Target, a NUDIX hydrolase from unclassified Caudoviricetes: MTKVAVAGVIVKDGRHVLLGKRIGGIIDGYYVLPGGKLEDEESLKECLIRETLEETHLELKNISTNIAYREPDIKGFRFLMIYFRADVVDADALVNSEPDKCEGWGWYDIHDLPSPCWDLDPIKQFYPSALIKKKAI

Starting antibody Fv: VH: QVQLVQSGAEVKKPGASVKVSCKAFGYSFTDAPLHWVRQAPGQGLEWVGWIFPRYGDTRYAQKFQGRVTMTRDTSISTAYMELSRLRSDDTAVYYCARYEVVGKEYRASWGQGTMVTVSS VL: DIQMTQSPSSVSASVGDRVTIACQASQYVDDDLNWYQQRPGKAPQLLIYKASSLKSGVPSRFSGSGSGTDFTLTINSLQPEDFATYYCQQNYDKKLTFGGGTKLEIK

Predicted starting complex, target first:
Amino acid sequence: MTKVAVAGVIVKDGRHVLLGKRIGGIIDGYYVLPGGKLEDEESLKECLIRETLEETHLELKNISTNIAYREPDIKGFRFLMIYFRADVVDADALVNSEPDKCEGWGWYDIHDLPSPCWDLDPIKQFYPSALIKKKAI
Amino acid sequence: QVQLVQSGAEVKKPGASVKVSCKAFGYSFTDAPLHWVRQAPGQGLEWVGWIFPRYGDTRYAQKFQGRVTMTRDTSISTAYMELSRLRSDDTAVYYCARYEVVGKEYRASWGQGTMVTVSS
Amino acid sequence: DIQMTQSPSSVSASVGDRVTIACQASQYVDDDLNWYQQRPGKAPQLLIYKASSLKSGVPSRFSGSGSGTDFTLTINSLQPEDFATYYCQQNYDKKLTFGGGTKLEIK
């Protein structure tokens, strides 16, 4: 059975995307977008708003009408990941409400994204100039 | 570390309401969700819902929608759970619980429980 | 909603025995699975978080394993204080869903 999840490319200042470093599971240590599983009787946009509020306490505005998507298969479980782009009402309201799942949320320059980033491709679909930038040691 | 202290036992009649309190000690009350879980005599644990104290947003188990209200007073670091239209099968110990990660370690703090007895 | 099925519902065992308790989720829950011990008249106490991580202060005879939907709690060399009820609990969907419990009784 395919499960639907929704995530947000949430941006402040037209330049910084919200990412958090995942704790545990198959994507432990990856930077991810806020999001979660679609529940019964909610729309995709309602899911985005609810999950973002529950994980970060951020309110969204200007949620996009277009989407990006992925169809990952995780340990034999098939997912449909739906991505919206959105702006934030008040970026300073950010809180990490799930410290057992996320080390913390940060605002990252779209041209200097942290690595590894699990959601890089959806970010690039909304922001084709997005880059992971690393210095050699 | 976090300590959660709950209000005392309550005896109620069917149709009444009960309001249980949970006071947090030891660090910031507003920065993690607080859950309510109940346990009927001889039965397992049942999630009632959570409140996030900073903003007061809540989420309730479907079974309790329309009958439960969770609130908080951040000035005294206290959360409340009110259950209305009580029935005999609402007789249970009601716990508040809080989860956090400190460094790499997960912690769970539980209140001592509040016995609510509903009898005619 | 996600359902947690715990088996067996009760176990009779002797001090020194090895006991295994199973927990199955109705849907994928990654490693967002906790195990609790509850003694009579007491609040539950966390033993294991994230399926396999032992909480500080919990004896090493407790261990957890699994991911996705199938999880196991193992108690090696039971001690008198281990006779209690054990619960699994998921929070993958930000709801706390508990298994039905496993009562571990002295034989």
């Amino acid at each position: 059975m395919t499960k639907v999840a929704v995530a947000g490319v949430i941006v402040k200042d037209g330049r910084h995307v919200l990412l958090g470093k995942r704790i545990g599971g198959i994507i432990d240590g990856y930077y991810v977008l806020p999001g979660g599983k679609l529940e019964d009787e909610e729309s995709l946009k309602e899911c985005l708003i609810r999950e973002t509020l529950e994980e970060t306490h951020l309110e969204l505005k200007n949620i996009s009408t277009n989407i990006a998507y992925r169809e990952p298969d995780i340990k034999g479980f098939r997912f449909l990941m739906i991505y919206f782009r959105a702006d934030v009402v008040d970026a300073d309201a950010l809180v990490n409400s799930e410290p057992d799942k996320c080390e913390g949320w940060g605002w990252y320059d779209i041209h200097d994204l942290p690595s590894p980033c699990w959601d890089l491709d959806p970010i690039k679909q909304f922001y084709p100039s997005a880059l992971i930038k690393k210095k050699a040691i | 570390q976090v300590q959660l202290v709950q209000s005392g036992a309550e005896v109620k009649k069917p149709g009444a309401s009960v309001k249980v309190s949970c006071k947090a000690f030891g660090y910031s009350f507003t920065d993690a969700p607080l859950h309510w879980v109940r346990q009927a005599p001889g039965q397992g644990l049942e999630w009632v819902g959570w409140i996030f104290p900073r903003y007061g947003d809540t989420r309730y188990a479907q079974k309790f929608q329309g009958r439960v209200t969770m609130t908080r007073d951040t000035s005294i670091s206290t959360a409340y759970m009110e259950l209305s239209r009580l029935r005999s099968d609402d007789t249970a110990v009601y716990y508040c619980a809080r989860y956090e990660v400190v460094g790499k370690e997960y912690r769970a703090s539980w209140g001592q429980g509040t016995m609510v007895t509903v009898s005619s | 909603d996600i359902q947690m099925t715990q088996s067996p519902s009760s176990v009779s065992a002797s001090v020194g025995d090895r006991v295994t308790i199973a927990c199955q989720a109705s849907q994928y829950v990654d490693d967002d699975l906790n195990w609790y011990q509850q003694r009579p008249g007491k609040a539950p106490q966390l033993l294991i978080y994230k399926a396999s991580s032992l909480k500080s202060g919990v004896p090493s005879r407790f261990s957890g394993s699994g991911s996705g939907t199938d999880f196991t709690l193992t108690i090696n060399s039971l001690q008198p204080e281990d006779f209690a009820t054990y619960y699994c609990q998921q929070n993958y969907d930000k709801k706390l869903t508990f298994g039905g419990g496993t009562k571990l009784e002295i034989k």

The site lay across a helical stretch of the target bearing Glu51, Leu53 and Glu54, with His57 just beyond, a loop from Val95 to Lys101, and a nonpolar group comprising Ile26, Ile74, Phe77 and Phe79. Numbering ran sequentially along each chain, with binder residues marked heavy or light. All structures and binding effects were computed rather than measured, and may be mistaken.

The first entry, heavy Y55N with light Y28F, was a predicted improvement on the start, which had no reliable placement on the target. Heavy Asn55 hydrogen-bonded to target His57 and rested against it. Light Phe28 nestled among target Ile74, Phe77 and Phe79, where shedding the tyrosine hydroxyl plausibly suited the oily surroundings. Neither replacement was tested alone, and both were carried forward.

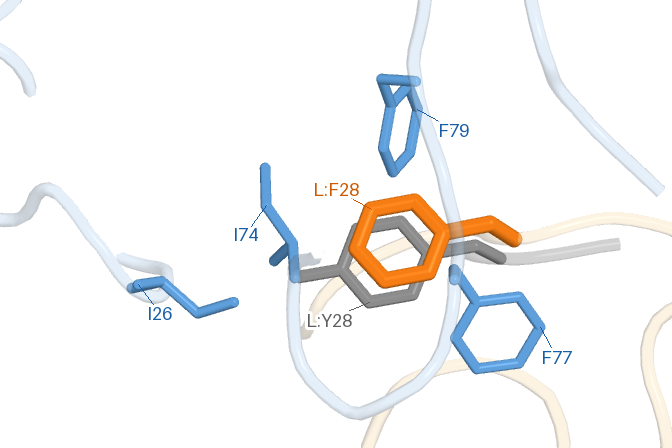
Light Y28F beside target Ile26, Ile74, Phe77 and Phe79, with the old side chain gray, the new orange and the target's residues blue. Dashes in these pictures mark polar contacts in a single prediction; the text counts only contacts that most of the models share.

Modelled engagement of the target by the heavy V101L variant waned relative to the best design so far. Heavy Val101 had lain against target Asp100, but with leucine the complex became uncertain. The longer side chain may have fitted poorly beside that loop.

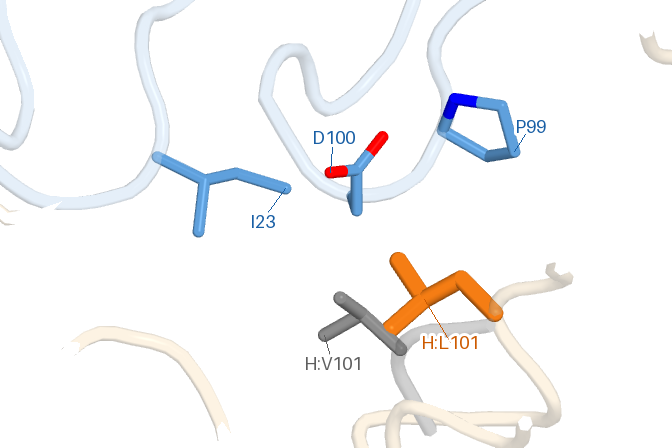
Heavy V101L near target Ile23, Pro99 and Asp100.

Introduced together, heavy R54F and light N91M were a large setback for predicted binding, leaving no dependable docking. Heavy Arg54 had touched target Val95, while light Asn91 had hydrogen-bonded to target Asp100 and, through backbone, Lys101. Methionine lacked the polar amide, a possible cost that could not be separated from that of the new ring.

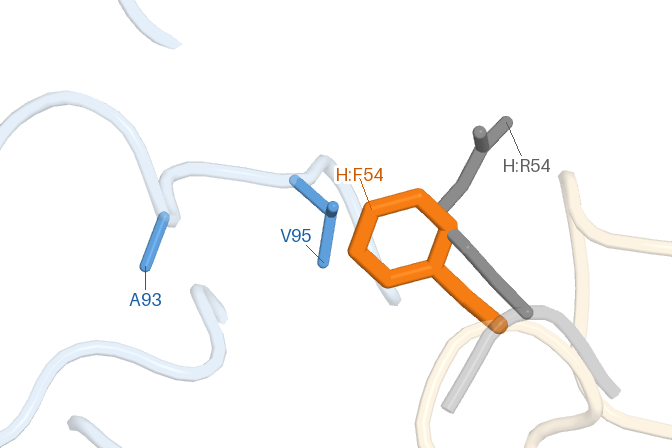
Heavy R54F, overlaid on the earlier pose, near target Ala93 and Val95.

For heavy R59G with light F28R, computed affinity was far lower than for the best design so far. Glycine removed heavy Arg59's salt bridges to target Glu39 and Glu54, and light Arg28 brought charge to a position facing nonpolar residues. Either could explain why the antibody no longer settled.

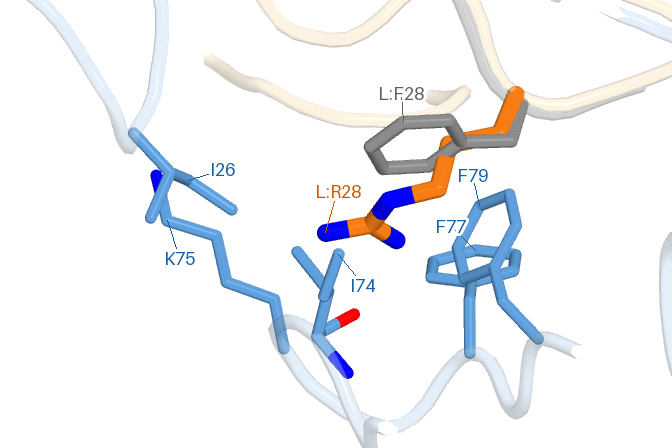
Light F28R, overlaid on the earlier pose, near target Ile74, Lys75, Phe77 and Phe79.

The entry for light F28V alone was a large predicted regression, with no clear binding mode. Valine kept the position nonpolar but probably could not span target Ile74, Phe77 and Phe79 as the ring had. Size and shape therefore seemed to matter alongside hydrophobicity.

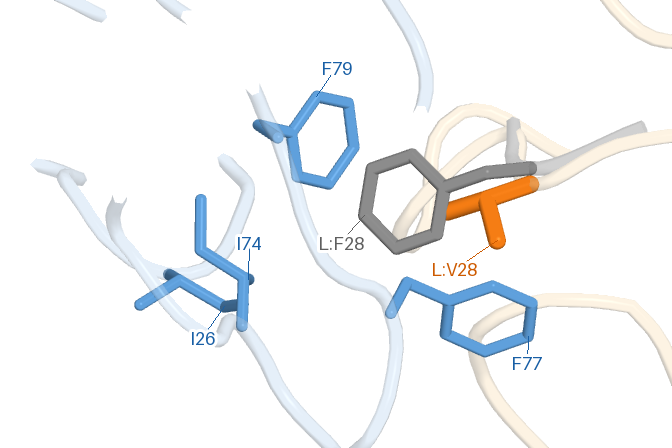
Light F28V, overlaid on the earlier pose, near target Ile26, Ile74, Phe77 and Phe79.

Expected engagement by the heavy F52L variant waned sharply. Heavy Phe52 had leaned on target Val95 and Ser97, and leucine gave no trustworthy arrangement. In this background, the broad ring apparently supplied support that a smaller, branched side chain could not.

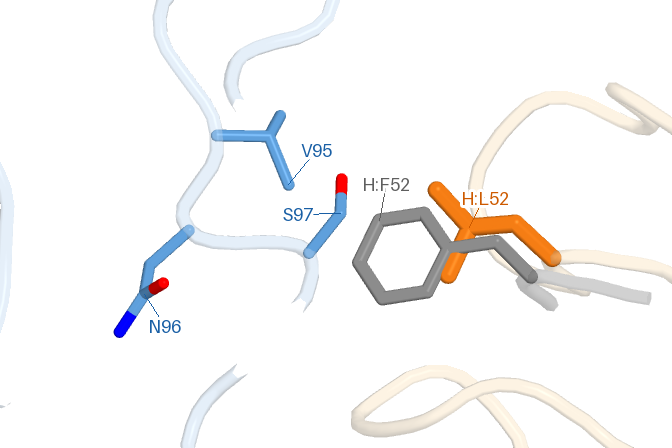
Heavy F52L beside target Val95, Asn96 and Ser97.

Introducing heavy N55R, D57L and V101T with light K94G set predicted binding far back, and the placement became doubtful. Heavy Asn55 and Asp57 had hydrogen-bonded to target His57, and heavy Val101 had touched target Asp100. Light Lys94 had formed salt bridges with target Glu51, Glu55 and Glu98. Leaving that acidic cluster without its lysine looked costly, though no replacement was isolated.

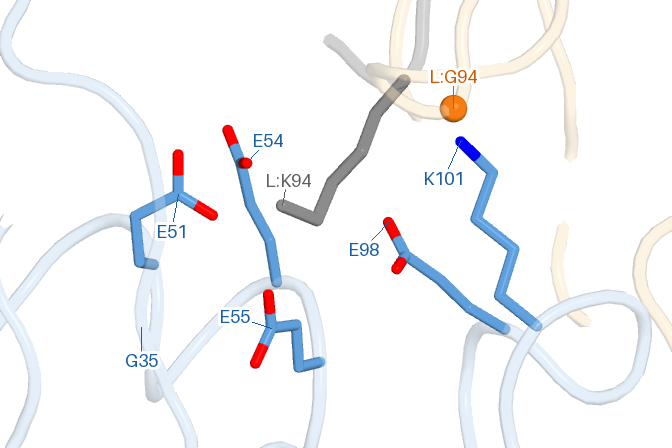
Light K94G among target Glu51, Glu54, Glu55 and Glu98.

With heavy R59M and light D32E, modelled affinity was much lower, and no convincing complex emerged. Methionine could not reproduce heavy Arg59's pairing with target Glu39 and Glu54. Light Asp32 had paired with target Arg22 and Lys101; glutamate kept the charge, but its extra length may have upset the geometry.

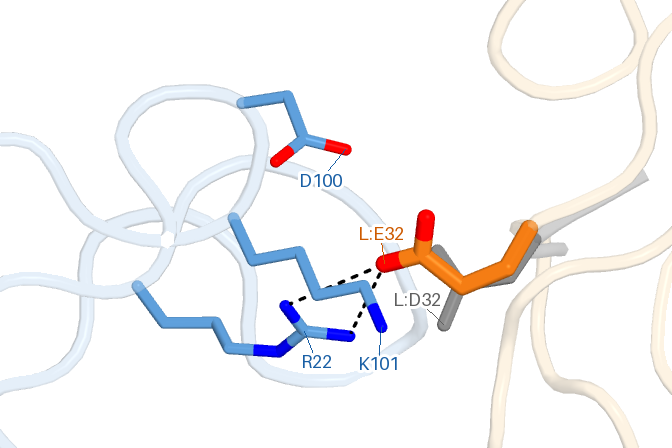
Light D32E near target Arg22, Asp100 and Lys101.

Heavy F52V with light K94H was entered as a large computed regression, its position on the target unresolved. Valine offered less surface than the ring that had met target Val95 and Ser97. Histidine, shorter than lysine and mostly neutral, was probably a poor partner for the target's glutamates.

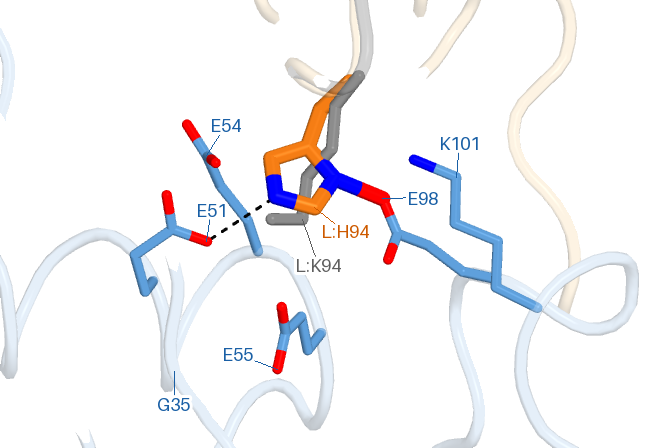
Light K94H among target Glu51, Glu54, Glu55 and Glu98.

Predicted engagement by the heavy D57L variant intensified. Heavy Asp57's hydrogen bond to target His57 gave way to leucine packing against target Leu53 and Glu54. Nonpolar contact, and one less negative charge beside an acidic helix, plausibly outweighed that loss. Elsewhere, heavy Asn55 lost its hold on target His57, while light Phe28 reached target Ile26 and light Lys94 gained a salt bridge to target Glu54. This became the best design so far.

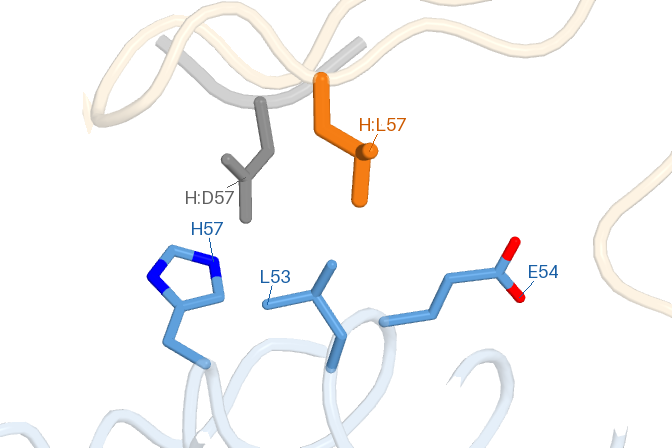
Heavy D57L beside target Leu53, Glu54 and His57.

Introduced into that design, heavy R54S, R59E and Y99S with light D93F were a major predicted setback, without a credible docking. Heavy Arg54 had contacted target His57 and Val95, whereas heavy Tyr99 had no steady partner and light Asp93 only grazed target Lys37. Charge reversal at heavy 59, which had paired with target Glu39 and Glu54, suggested repulsion, though its share remained unknown.

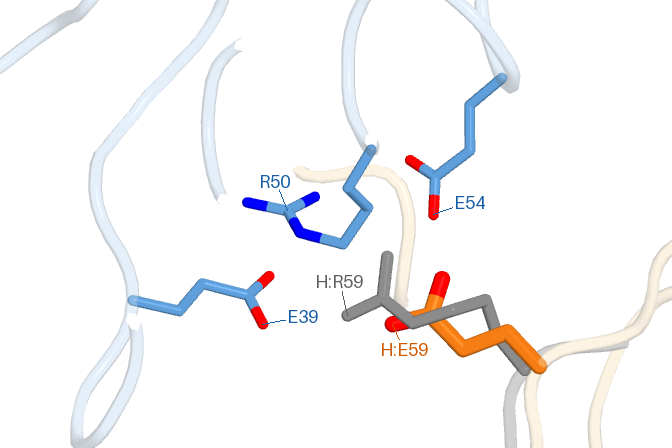
Heavy R59E near target Glu39, Arg50 and Glu54.

The variant with heavy N55M and light K94V had far lower expected affinity and could not be placed reliably. Heavy Asn55 had by then only brushed target His57, while light Lys94 had bridged to target Glu51, Glu54 and Glu55. Losing the lysine seemed the likelier cause.

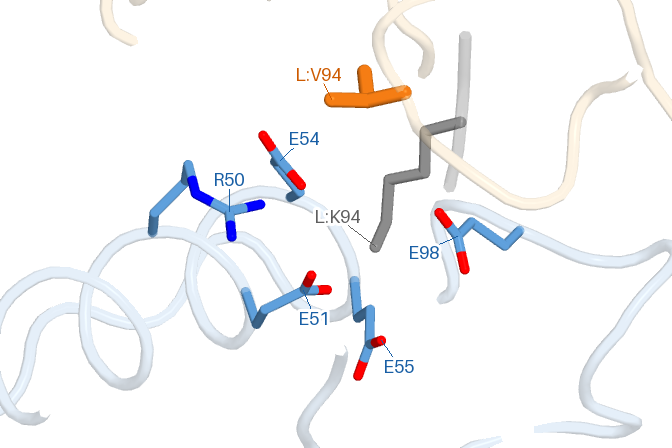
Light K94V among target Arg50, Glu51, Glu54, Glu55 and Glu98.

The entry combining heavy V101Y and light F28R was a steep modelled regression, with no settled orientation. Tyrosine may have crowded target Pro99 and Asp100, where valine had fitted. Arginine again replaced the ring serving the target's hydrophobic patch, so both were plausible liabilities.

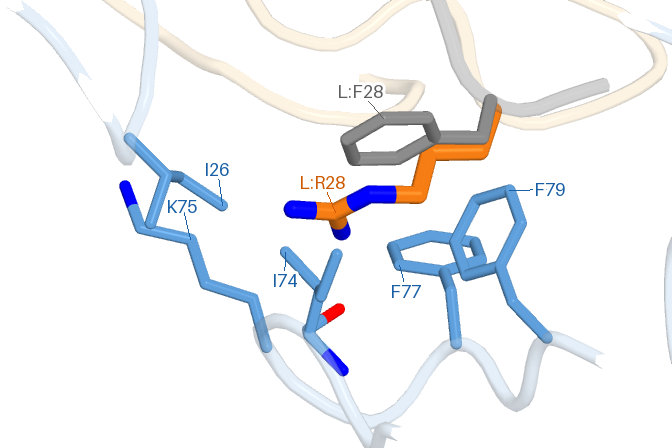
Light F28R, overlaid on the earlier pose, near target Ile26, Ile74, Phe77 and Phe79.

Computed engagement by the light K94N variant waned. Asparagine hydrogen-bonded to target Glu98 and Lys101, but the salt bridges to target Glu51, Glu54 and Glu55 disappeared, as did light Asp32's bridge to target Lys101. This single replacement suggested that neutral hydrogen bonds could not stand in for a long, positive side chain here.

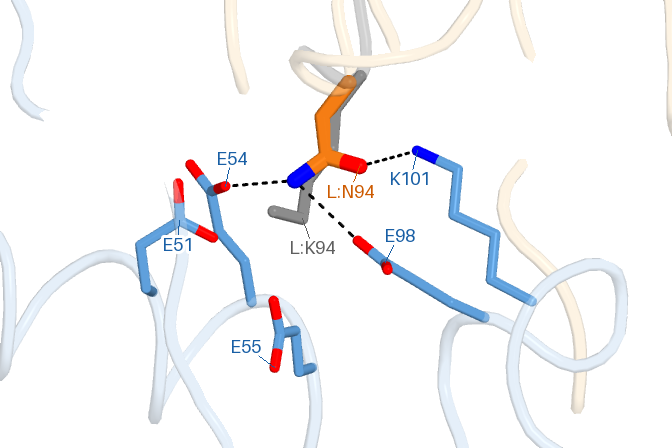
Light K94N near target Glu51, Glu54, Glu55, Glu98 and Lys101.

Introduced together, heavy F52L and light N91K improved predicted binding, and both were kept. Light Lys91 turned a hydrogen bond with target Asp100 into a salt bridge and retained the backbone bond to target Lys101, despite their like charges. Heavy Leu52 rested on target Glu54, whereas the ring had met target His57 and Ser97. Heavy Asp31 also gained contact with target Val95, and light Lys50 no longer sat close to the like charge of target Arg22. Since heavy F52L had fared badly alone, its effect may have depended on heavy Leu57 or been offset by light Lys91.

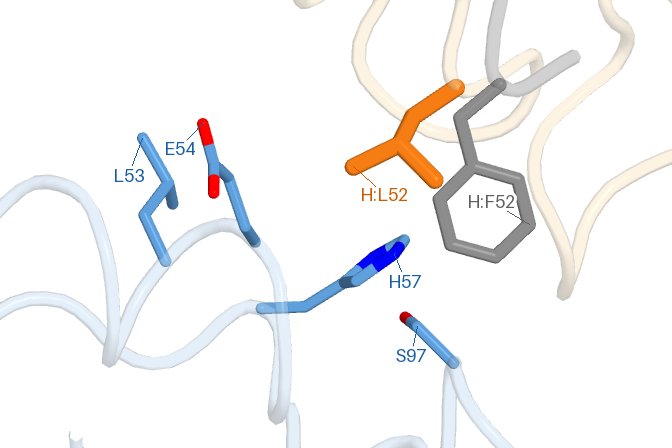
Heavy F52L beside target Leu53, Glu54, His57 and Ser97.

For heavy D31N, R54K and Y99F with light D31Q, predicted affinity was higher than for the best design so far. Heavy Asn31 stayed against target Val95 but lost a backbone hydrogen bond to target Ser97, and heavy Lys54 preserved contact with target His57 and Val95. Heavy Phe99 met target Asp100, where tyrosine had made no lasting contact. Light Gln31 lay against target Gly25, giving up aspartate's bond to that backbone and its contact with target Gly24.

Nearby, heavy Glu100 reached target Pro99, while heavy Val101 gained contact with target Ile23 and a backbone-to-backbone hydrogen bond with target Pro99. Closer seating of CDR-H3 may have helped, but no single replacement could be credited. All four were retained.

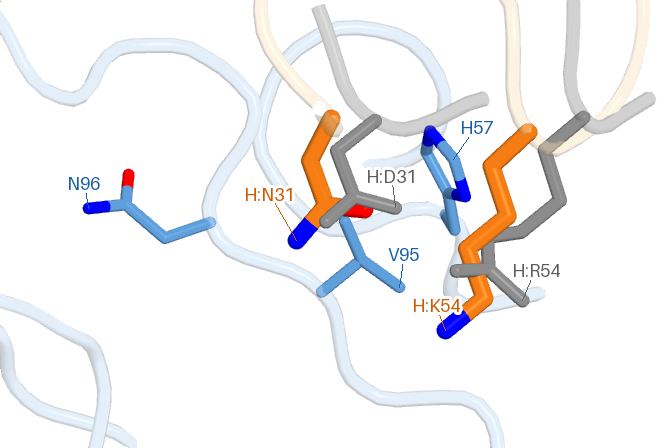
Heavy D31N and R54K near target His57, Val95 and Asn96.

That variant was the best overall, with predicted binding far better than the start's. It carried heavy D31N, F52L, R54K, Y55N, D57L and Y99F, and light Y28F, D31Q and N91K.

Final design: VH: QVQLVQSGAEVKKPGASVKVSCKAFGYSFTNAPLHWVRQAPGQGLEWVGWILPKNGLTRYAQKFQGRVTMTRDTSISTAYMELSRLRSDDTAVYYCARFEVVGKEYRASWGQGTMVTVSS VL: DIQMTQSPSSVSASVGDRVTIACQASQFVDQDLNWYQQRPGKAPQLLIYKASSLKSGVPSRFSGSGSGTDFTLTINSLQPEDFATYYCQQKYDKKLTFGGGTKLEIK

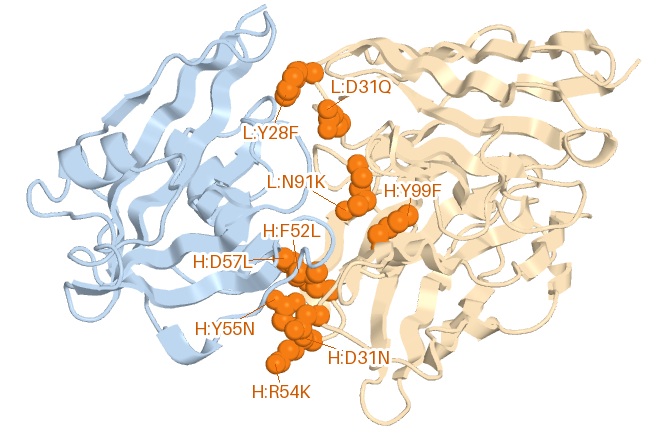
The whole final complex, with the target pale blue, the binder pale orange and side chains differing from the start as orange spheres.

Overall, the predictions favored long, positive side chains facing the target's acids: light Lys94 at target Glu51, Glu54 and Glu55 and, on evidence from combined replacements, heavy Arg59 at target Glu39 and Glu54 and light Lys91 at target Asp100. They also favored phenylalanine at light 28 for the hydrophobic patch, leucine at heavy 57 against the helix, and compact valine at heavy 101 beside target Pro99 and Asp100. They weighed against removing or reversing the charges at light 94 and heavy 59, shrinking or charging light 28, and enlarging heavy 101. At heavy 52, giving up the ring was tolerated only alongside heavy Leu57 and light Lys91.